# Refining a minibinder against Craniofacial development protein 2

The target is Craniofacial development protein 2 from Ditrysia, possibly a single domain of it. All structures and binding effects described here are computed predictions, with no measurement behind them.

Target sequence: MGQTPGKHGVGFLVKKYLAKHIIGFYGVSERIALLNIKLPEYKDPWTIIQIYSPTEQAETETMSQFYQELNKTLQTYAHKNAIVMGDFNGQIGERQWDEDAIIGPFTYSSKPRSRNGKMLAGFAMENNLTILNTMFKKNKNRMWTWLSPDGKSKNQIDFIMSNKP

Starting design: MEVDLIAFSIREEGGIYYLNAVLISKDLKYFVVIEVRVKDGEIKEFDALLQFIEDLSIKQLSDEEIEEIFEEVKDEVLELVKKFEELNS

Co-folded model of the target and the binder:
Amino acid sequence: MGQTPGKHGVGFLVKKYLAKHIIGFYGVSERIALLNIKLPEYKDPWTIIQIYSPTEQAETETMSQFYQELNKTLQTYAHKNAIVMGDFNGQIGERQWDEDAIIGPFTYSSKPRSRNGKMLAGFAMENNLTILNTMFKKNKNRMWTWLSPDGKSKNQIDFIMSNKP
Amino acid sequence: MEVDLIAFSIREEGGIYYLNAVLISKDLKYFVVIEVRVKDGEIKEFDALLQFIEDLSIKQLSDEEIEEIFEEVKDEVLELVKKFEELNS
Repeated sequence: MGQTPGKHGVGFLVKKYLAKHIIGFYGVSERIALLNIKLPEYKDPWTIIQIYSPTEQAETETMSQFYQELNKTLQTYAHKNAIVMGDFNGQIGERQWDEDAIIGPFTYSSKPRSRNGKMLAGFAMENNLTILNTMFKKNKNRMWTWLSPDGKSKNQIDFIMSNKP
Repeated sequence: MEVDLIAFSIREEGGIYYLNAVLISKDLKYFVVIEVRVKDGEIKEFDALLQFIEDLSIKQLSDEEIEEIFEEVKDEVLELVKKFEELNS
């Protein structure tokens, strides 16, 4: 039985009071879409990018092309402040010594960094993005009473990244 | 704490739905990033982090603040998962 990836969905939901602040909406490719919004009291607009990365079964060249397209998308359409989110299809593993600026202390990973994990960490480093999922301080007594512990949090492949403060 | 969901991603694996979302406060001062797991129509994990729009700083939310956000968005989250389920059945 080969690996079968799960289904994936993404979306933007914009209430009427926010819709007038949208300054751009672009479906760049099957794997990349973005929304630019200018919030009225702030100088710099925000970009929210949704992505769907190729899986670990893809050739490395396909992954390189995805990140080239993503970086080009940032250069062409994005503003200074960005959120990049979606399925990066990679395991980030434990934070390495030089990654304190992009990876927080709460990785919760039992698996080593994968090829795609290396590429997403490199992307975050290159673009000065923090992987926000690693910043959640989970309170076992609060959060885990709602969950069936199955180890799935240690196999996270979907992330939200944002600019460093 | 009044927030609206503006972006989300969902995937399914092994009967568990993994949702990440960005919420924005109605006063437009901060984002809230949430990480949610849903199984059998019930939210099984809900975590949240606040990012101020002005200076990008990150705030860890108290248990009480997370519960407020959870109660405000739980129905919308479950509806999104249900719609995702229906589209992929």

The 89-residue binder lays its first strand alongside the target's, with binder I6, F8, I10 and E12 forming backbone hydrogen bonds to target L13, G11, G9 and K7. Further across its sheet, binder V22, F31, V33 and L49 cover a hydrophobic surface that includes target I83, M85, L132, F136 and I160. Salt bridges reach target K138, R142 and D158. Mutations always refer to the binder, and each mutant is compared with the working design, the best so far.

## 1. S9P and E13L

This pair is predicted to weaken binding greatly. Neither position has much target contact, but neighbouring binder F8 loses its backbone hydrogen bonds to target G11 and Q50. Proline lacks an amide hydrogen and fits strands poorly, so it may distort the paired edge.

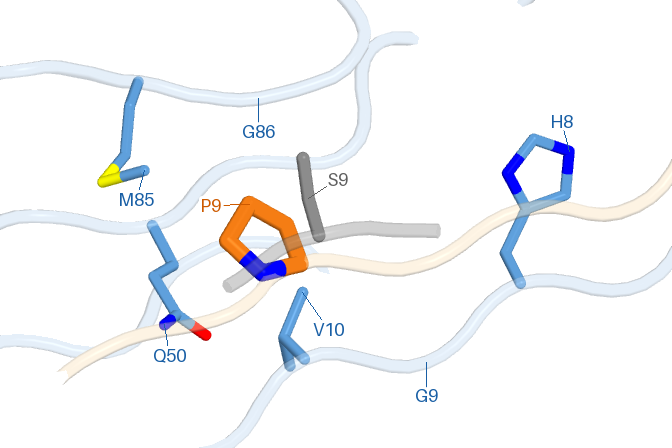
S9P near target G9, V10 and Q50, with the old side chain gray, the new one orange and target residues blue. In every panel, a dashed line is a polar contact in that particular model; the text follows the consensus of the predictions, so the two can differ.

## 2. K29F, L49V and D63G

The mutant scores far below the working design in silico and cannot be placed reliably on the target. Binder L49 had rested against target L132, M135 and F136, which the shorter valine may not reach. Glycine also removes a hydrogen bond to target N139 and could loosen the binder's helix, while K29 only grazed target Y42.

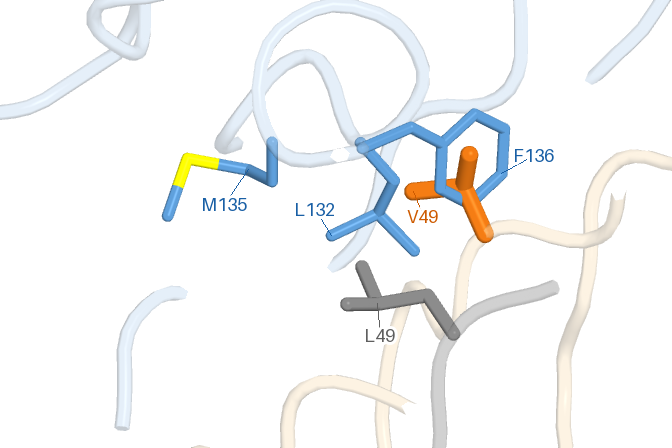
L49V overlaid on the earlier pose, with target L132, M135 and F136.

## 3. E13Y and D47M

Predicted binding is essentially unchanged. Methionine still lies against target F136 and K138 but gives up the aspartate's salt bridges to K138 and R142, suggesting that these are dispensable. The new tyrosine merely brushes target N155.

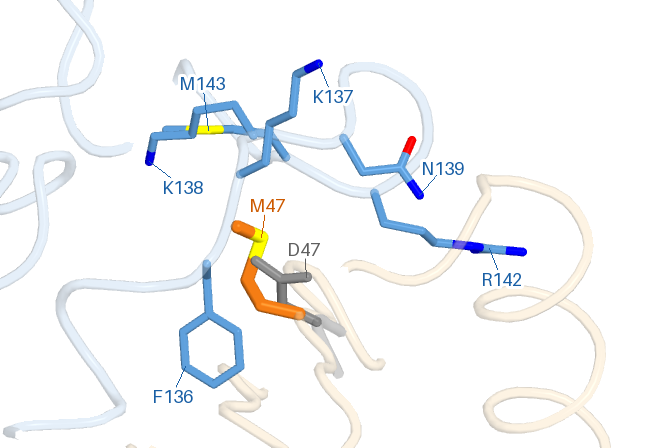
D47M beside target F136, K138 and R142.

## 4. L28F, I58T and F84K

These mutations are expected to enhance affinity, and all three enter the working design. In a binder loop, F28 keeps leucine's contacts with target L39, P40 and Y42, while its larger ring also reaches Y17, L18 and H21. Binder K84 retains only target G9 of its predecessor's partners, and position 58 stays at the fringe. The ring is a plausible contributor, but its effect is not isolated.

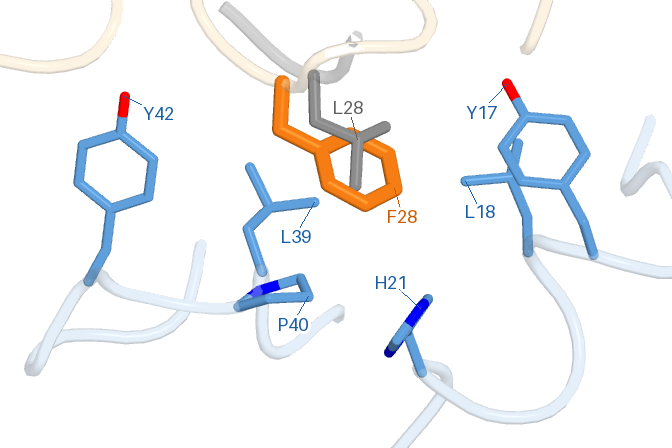
L28F among target Y17, L18, H21, L39 and P40.

## 5. I16V and I66V

The computed result is a tie, so the working design stays. Binder V16 loses touch with target W146, whereas V66 still meets target R142. Trimming these isoleucines appears to cost little.

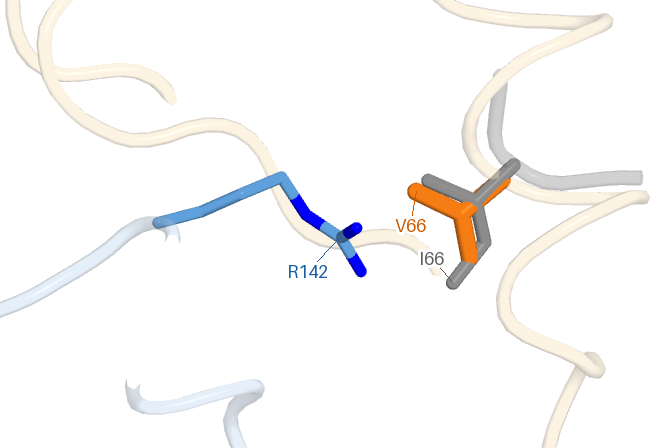
I66V next to target R142.

## 6. L5M, I6T and L49A

A large predicted loss follows, with no dependable bound arrangement. Binder L5 had leaned on target L13, and I6 had paired with that residue's backbone while touching target I48. Polar threonine here, together with a small alanine facing target L132, M135 and F136, probably depletes two hydrophobic patches at once.

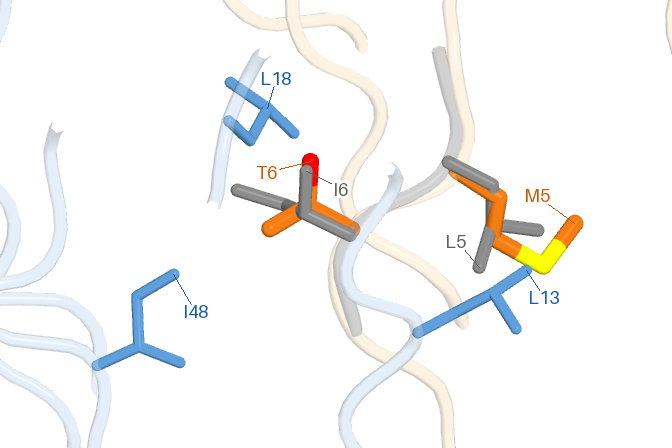
I6T and L5M with target L13, L18 and I48.

## 7. L5I, I24L and F28L

This mutant scores level with the working design in silico and is set aside. Binder I5 still touches target L13, and L24 trades target L39 for L18. Restoring leucine at 28 gives up target Y17, L18 and H21, so the ring seems inessential, although L24 may be compensating.

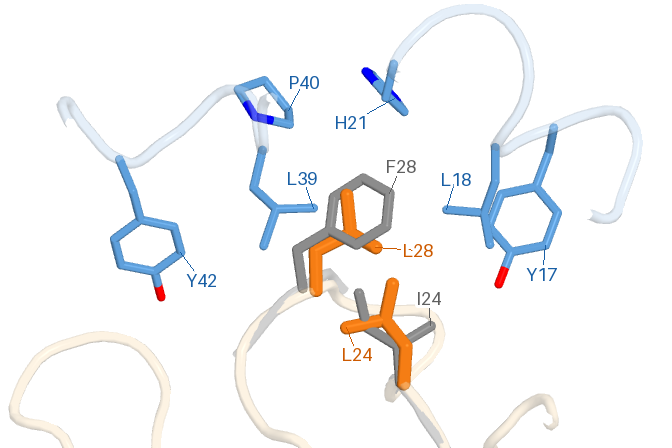
F28L and I24L near target Y17, L18, H21 and L39.

## 8. A7Y, V33I and E76F

The trio is predicted to weaken binding sharply, leaving its placement uncertain. Binder A7 had nestled against target F12 and M85, where tyrosine may not fit. The other mutations also add bulk, at 33 against target F136 and I160 and at 76 against target L13.

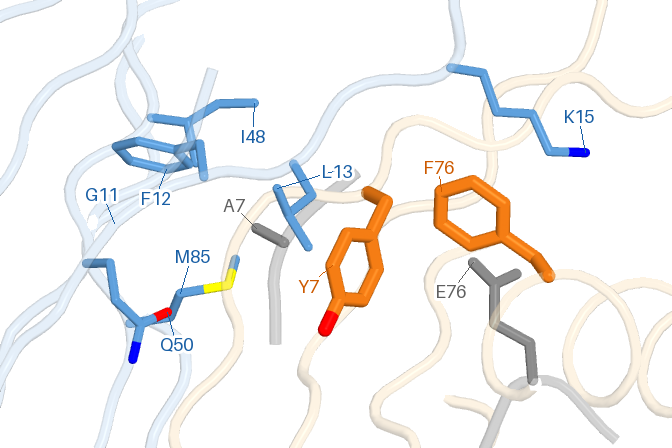
A7Y and E76F with target F12, L13 and M85.

## 9. N20I and F70E

This pair outperforms the working design in silico, and both mutations are carried forward. Binder N20 had hydrogen-bonded to target D158 and touched I160. Isoleucine gives up that bond but fits against target M85, G86, D158, F159 and I160, extending the hydrophobic interface. On the binder's helix, E70 replaces a phenylalanine that had no lasting target contact and forms a salt bridge with target R142, which binder D47 releases. Either mutation could account for the gain.

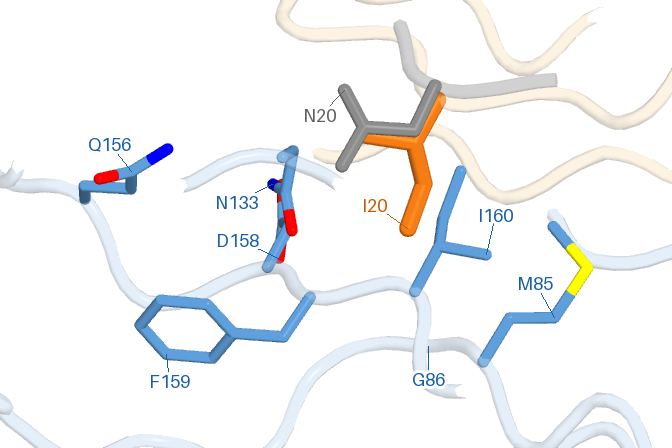
N20I against target M85, G86, D158, F159 and I160.

## 10. I6S and D55P

Affinity is expected to fall steeply, and no convincing complex emerges. Serine is too small and polar to replace isoleucine against target I48. Binder D55 hardly met target P165, but proline could reshape its loop.

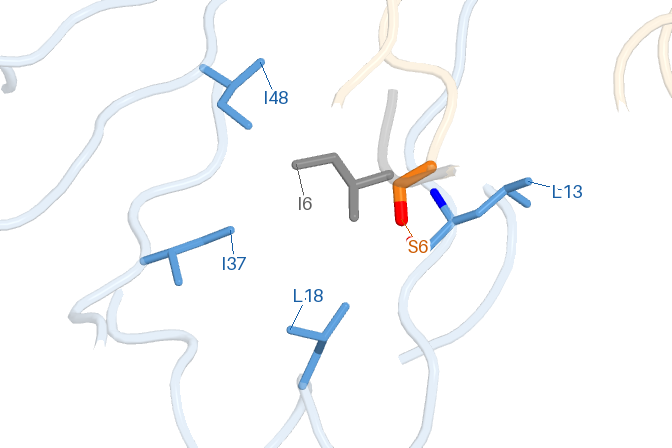
I6S overlaid on the earlier pose, with target L13 and I48.

## 11. A21L and E35D

The mutant underperforms badly in silico. Aspartate keeps the salt bridge to target K138 but, one carbon shorter, loses the hydrogen bonds to N133 and Q156 and the contact with F136. Binder L21 makes no steady target contact and may instead crowd the binder's own fold.

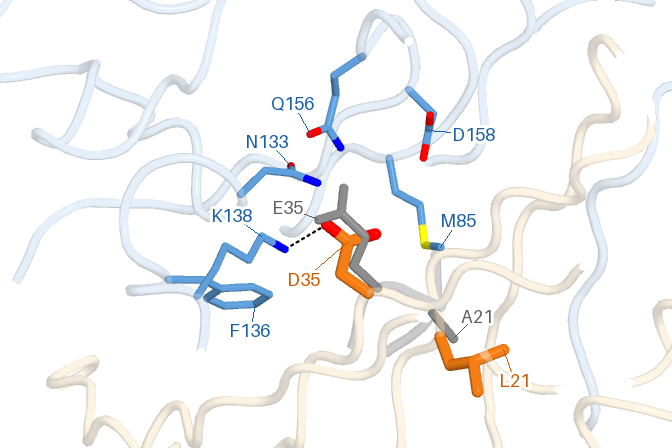
E35D and A21L with target M85, N133, K138 and Q156.

## 12. L5M and R11Q

These mutations are expected to reduce affinity. Methionine preserves contact with target L13. Binder R11 had formed a salt bridge with target D158, touched I157 and hydrogen-bonded to the N155 backbone, whereas glutamine turns to target H8 and D87. Losing arginine's charge and reach is the likelier cause.

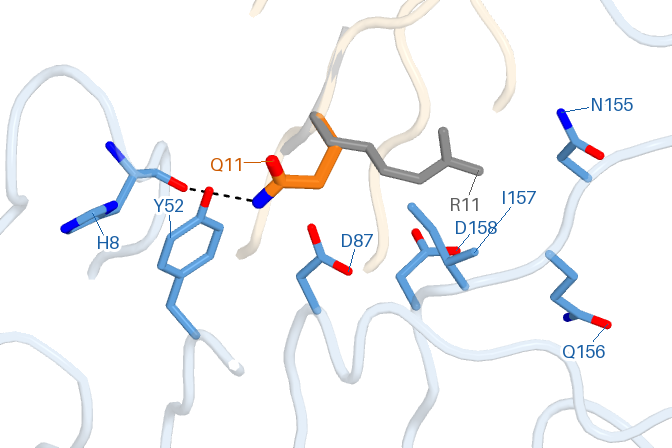
R11Q among target H8, D87, N155, I157 and D158.

## 13. I16L, A21S and V33E

Predicted affinity holds steady, and none of the three is kept. Binder L16 and S21 only skim the target. Despite its charge, E33 retains valine's contacts with target L132, F136 and I160, perhaps through its nonpolar stem.

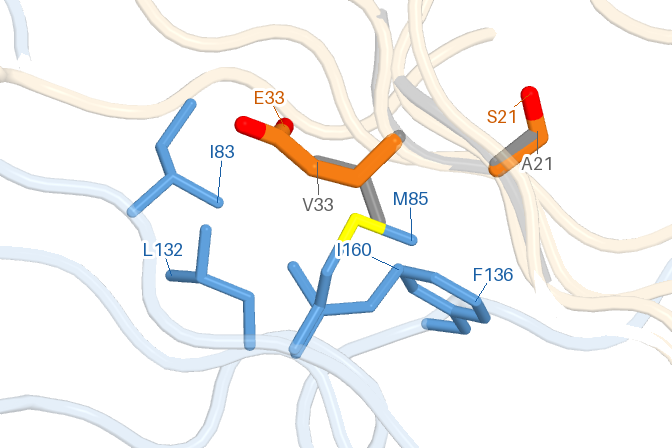
V33E and A21S with target M85, L132, F136 and I160.

## 14. Y18F, A21K and A48S

The prediction is a large loss. All three positions go from marginal target contact to none that persists, and the binder shifts, pulling L5 off target L13 and I6 off target I48. Direct contacts explain little, though a long lysine at 21 might disturb the fold.

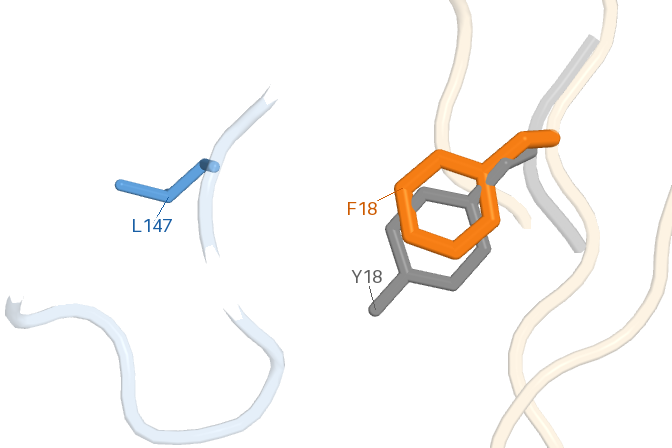
Y18F near target L147, with the old binder overlaid on the new pose.

## 15. F8L and K29P

Modelled binding barely moves, so the working design stands. Binder L8 keeps target L13 and the backbone bond to Q50 but loses P5, V10 and G11, and the strand pairing loosens at target G9 and G11. Proline stays peripheral, near target Y42. The contacts do not explain why these losses cost so little.

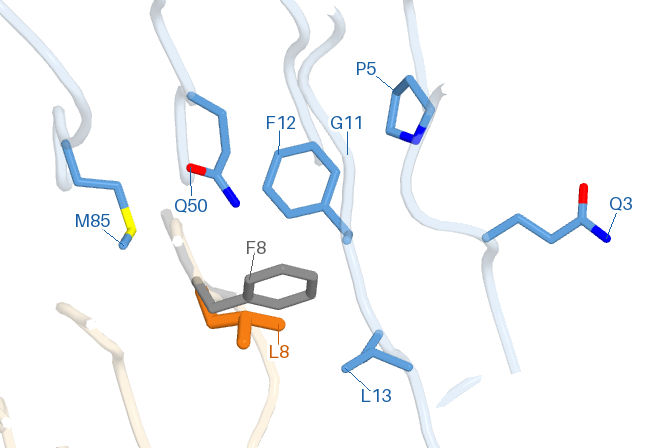
F8L beside target P5, G11, L13 and Q50.

## 16. I6V, F28Y and E35F

This combination is predicted to weaken binding severely. Valine keeps the backbone pairing with target L13 but no longer reaches I48. Binder F35 lies against target N133, W144 and I160, forfeiting glutamate's hydrogen bonds and salt bridge. Binder Y28 largely preserves its contacts and hydrogen-bonds to target H21, making it the least likely cause.

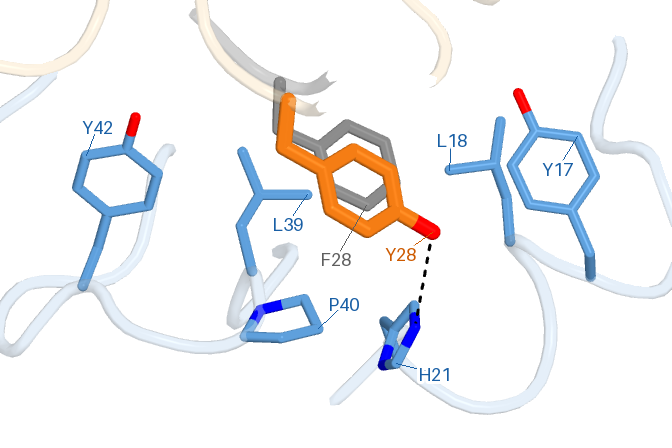
F28Y among target Y17, L18, H21, L39 and P40.

## The final design

Mutant 9 is the best overall, carrying N20I, L28F, I58T, F70E and F84K. It scores far above the start in silico, with a confidently predicted interface.

Final sequence: MEVDLIAFSIREEGGIYYLIAVLISKDFKYFVVIEVRVKDGEIKEFDALLQFIEDLSTKQLSDEEIEEIEEEVKDEVLELVKKKEELNS

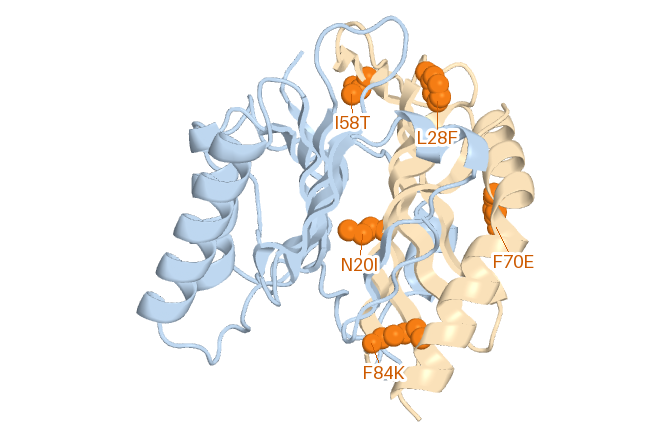
The final complex, with the target pale blue, the binder pale orange and side chains that differ from the start as orange spheres.

## What this target wants

The predictions favor a binder strand paired with target G9 to L13, backed by hydrophobic side chains: isoleucine at binder position 6 for target I48, isoleucine at 20 for M85 and I160, and leucine at 49 for L132, M135 and F136. Phenylalanine at 28 suits the patch around target L18 and L39, though leucine can serve. Among charged binder residues, they favor arginine at 11 for target D158, glutamate at 35 for N133, K138 and Q156, and glutamate at 70 for R142.

They argue against shrinking binder positions 6 or 49, replacing E35, putting proline at 9, or adding bulk at 7 or 21. Because the mutations came in groups, each of these preferences remains an inference.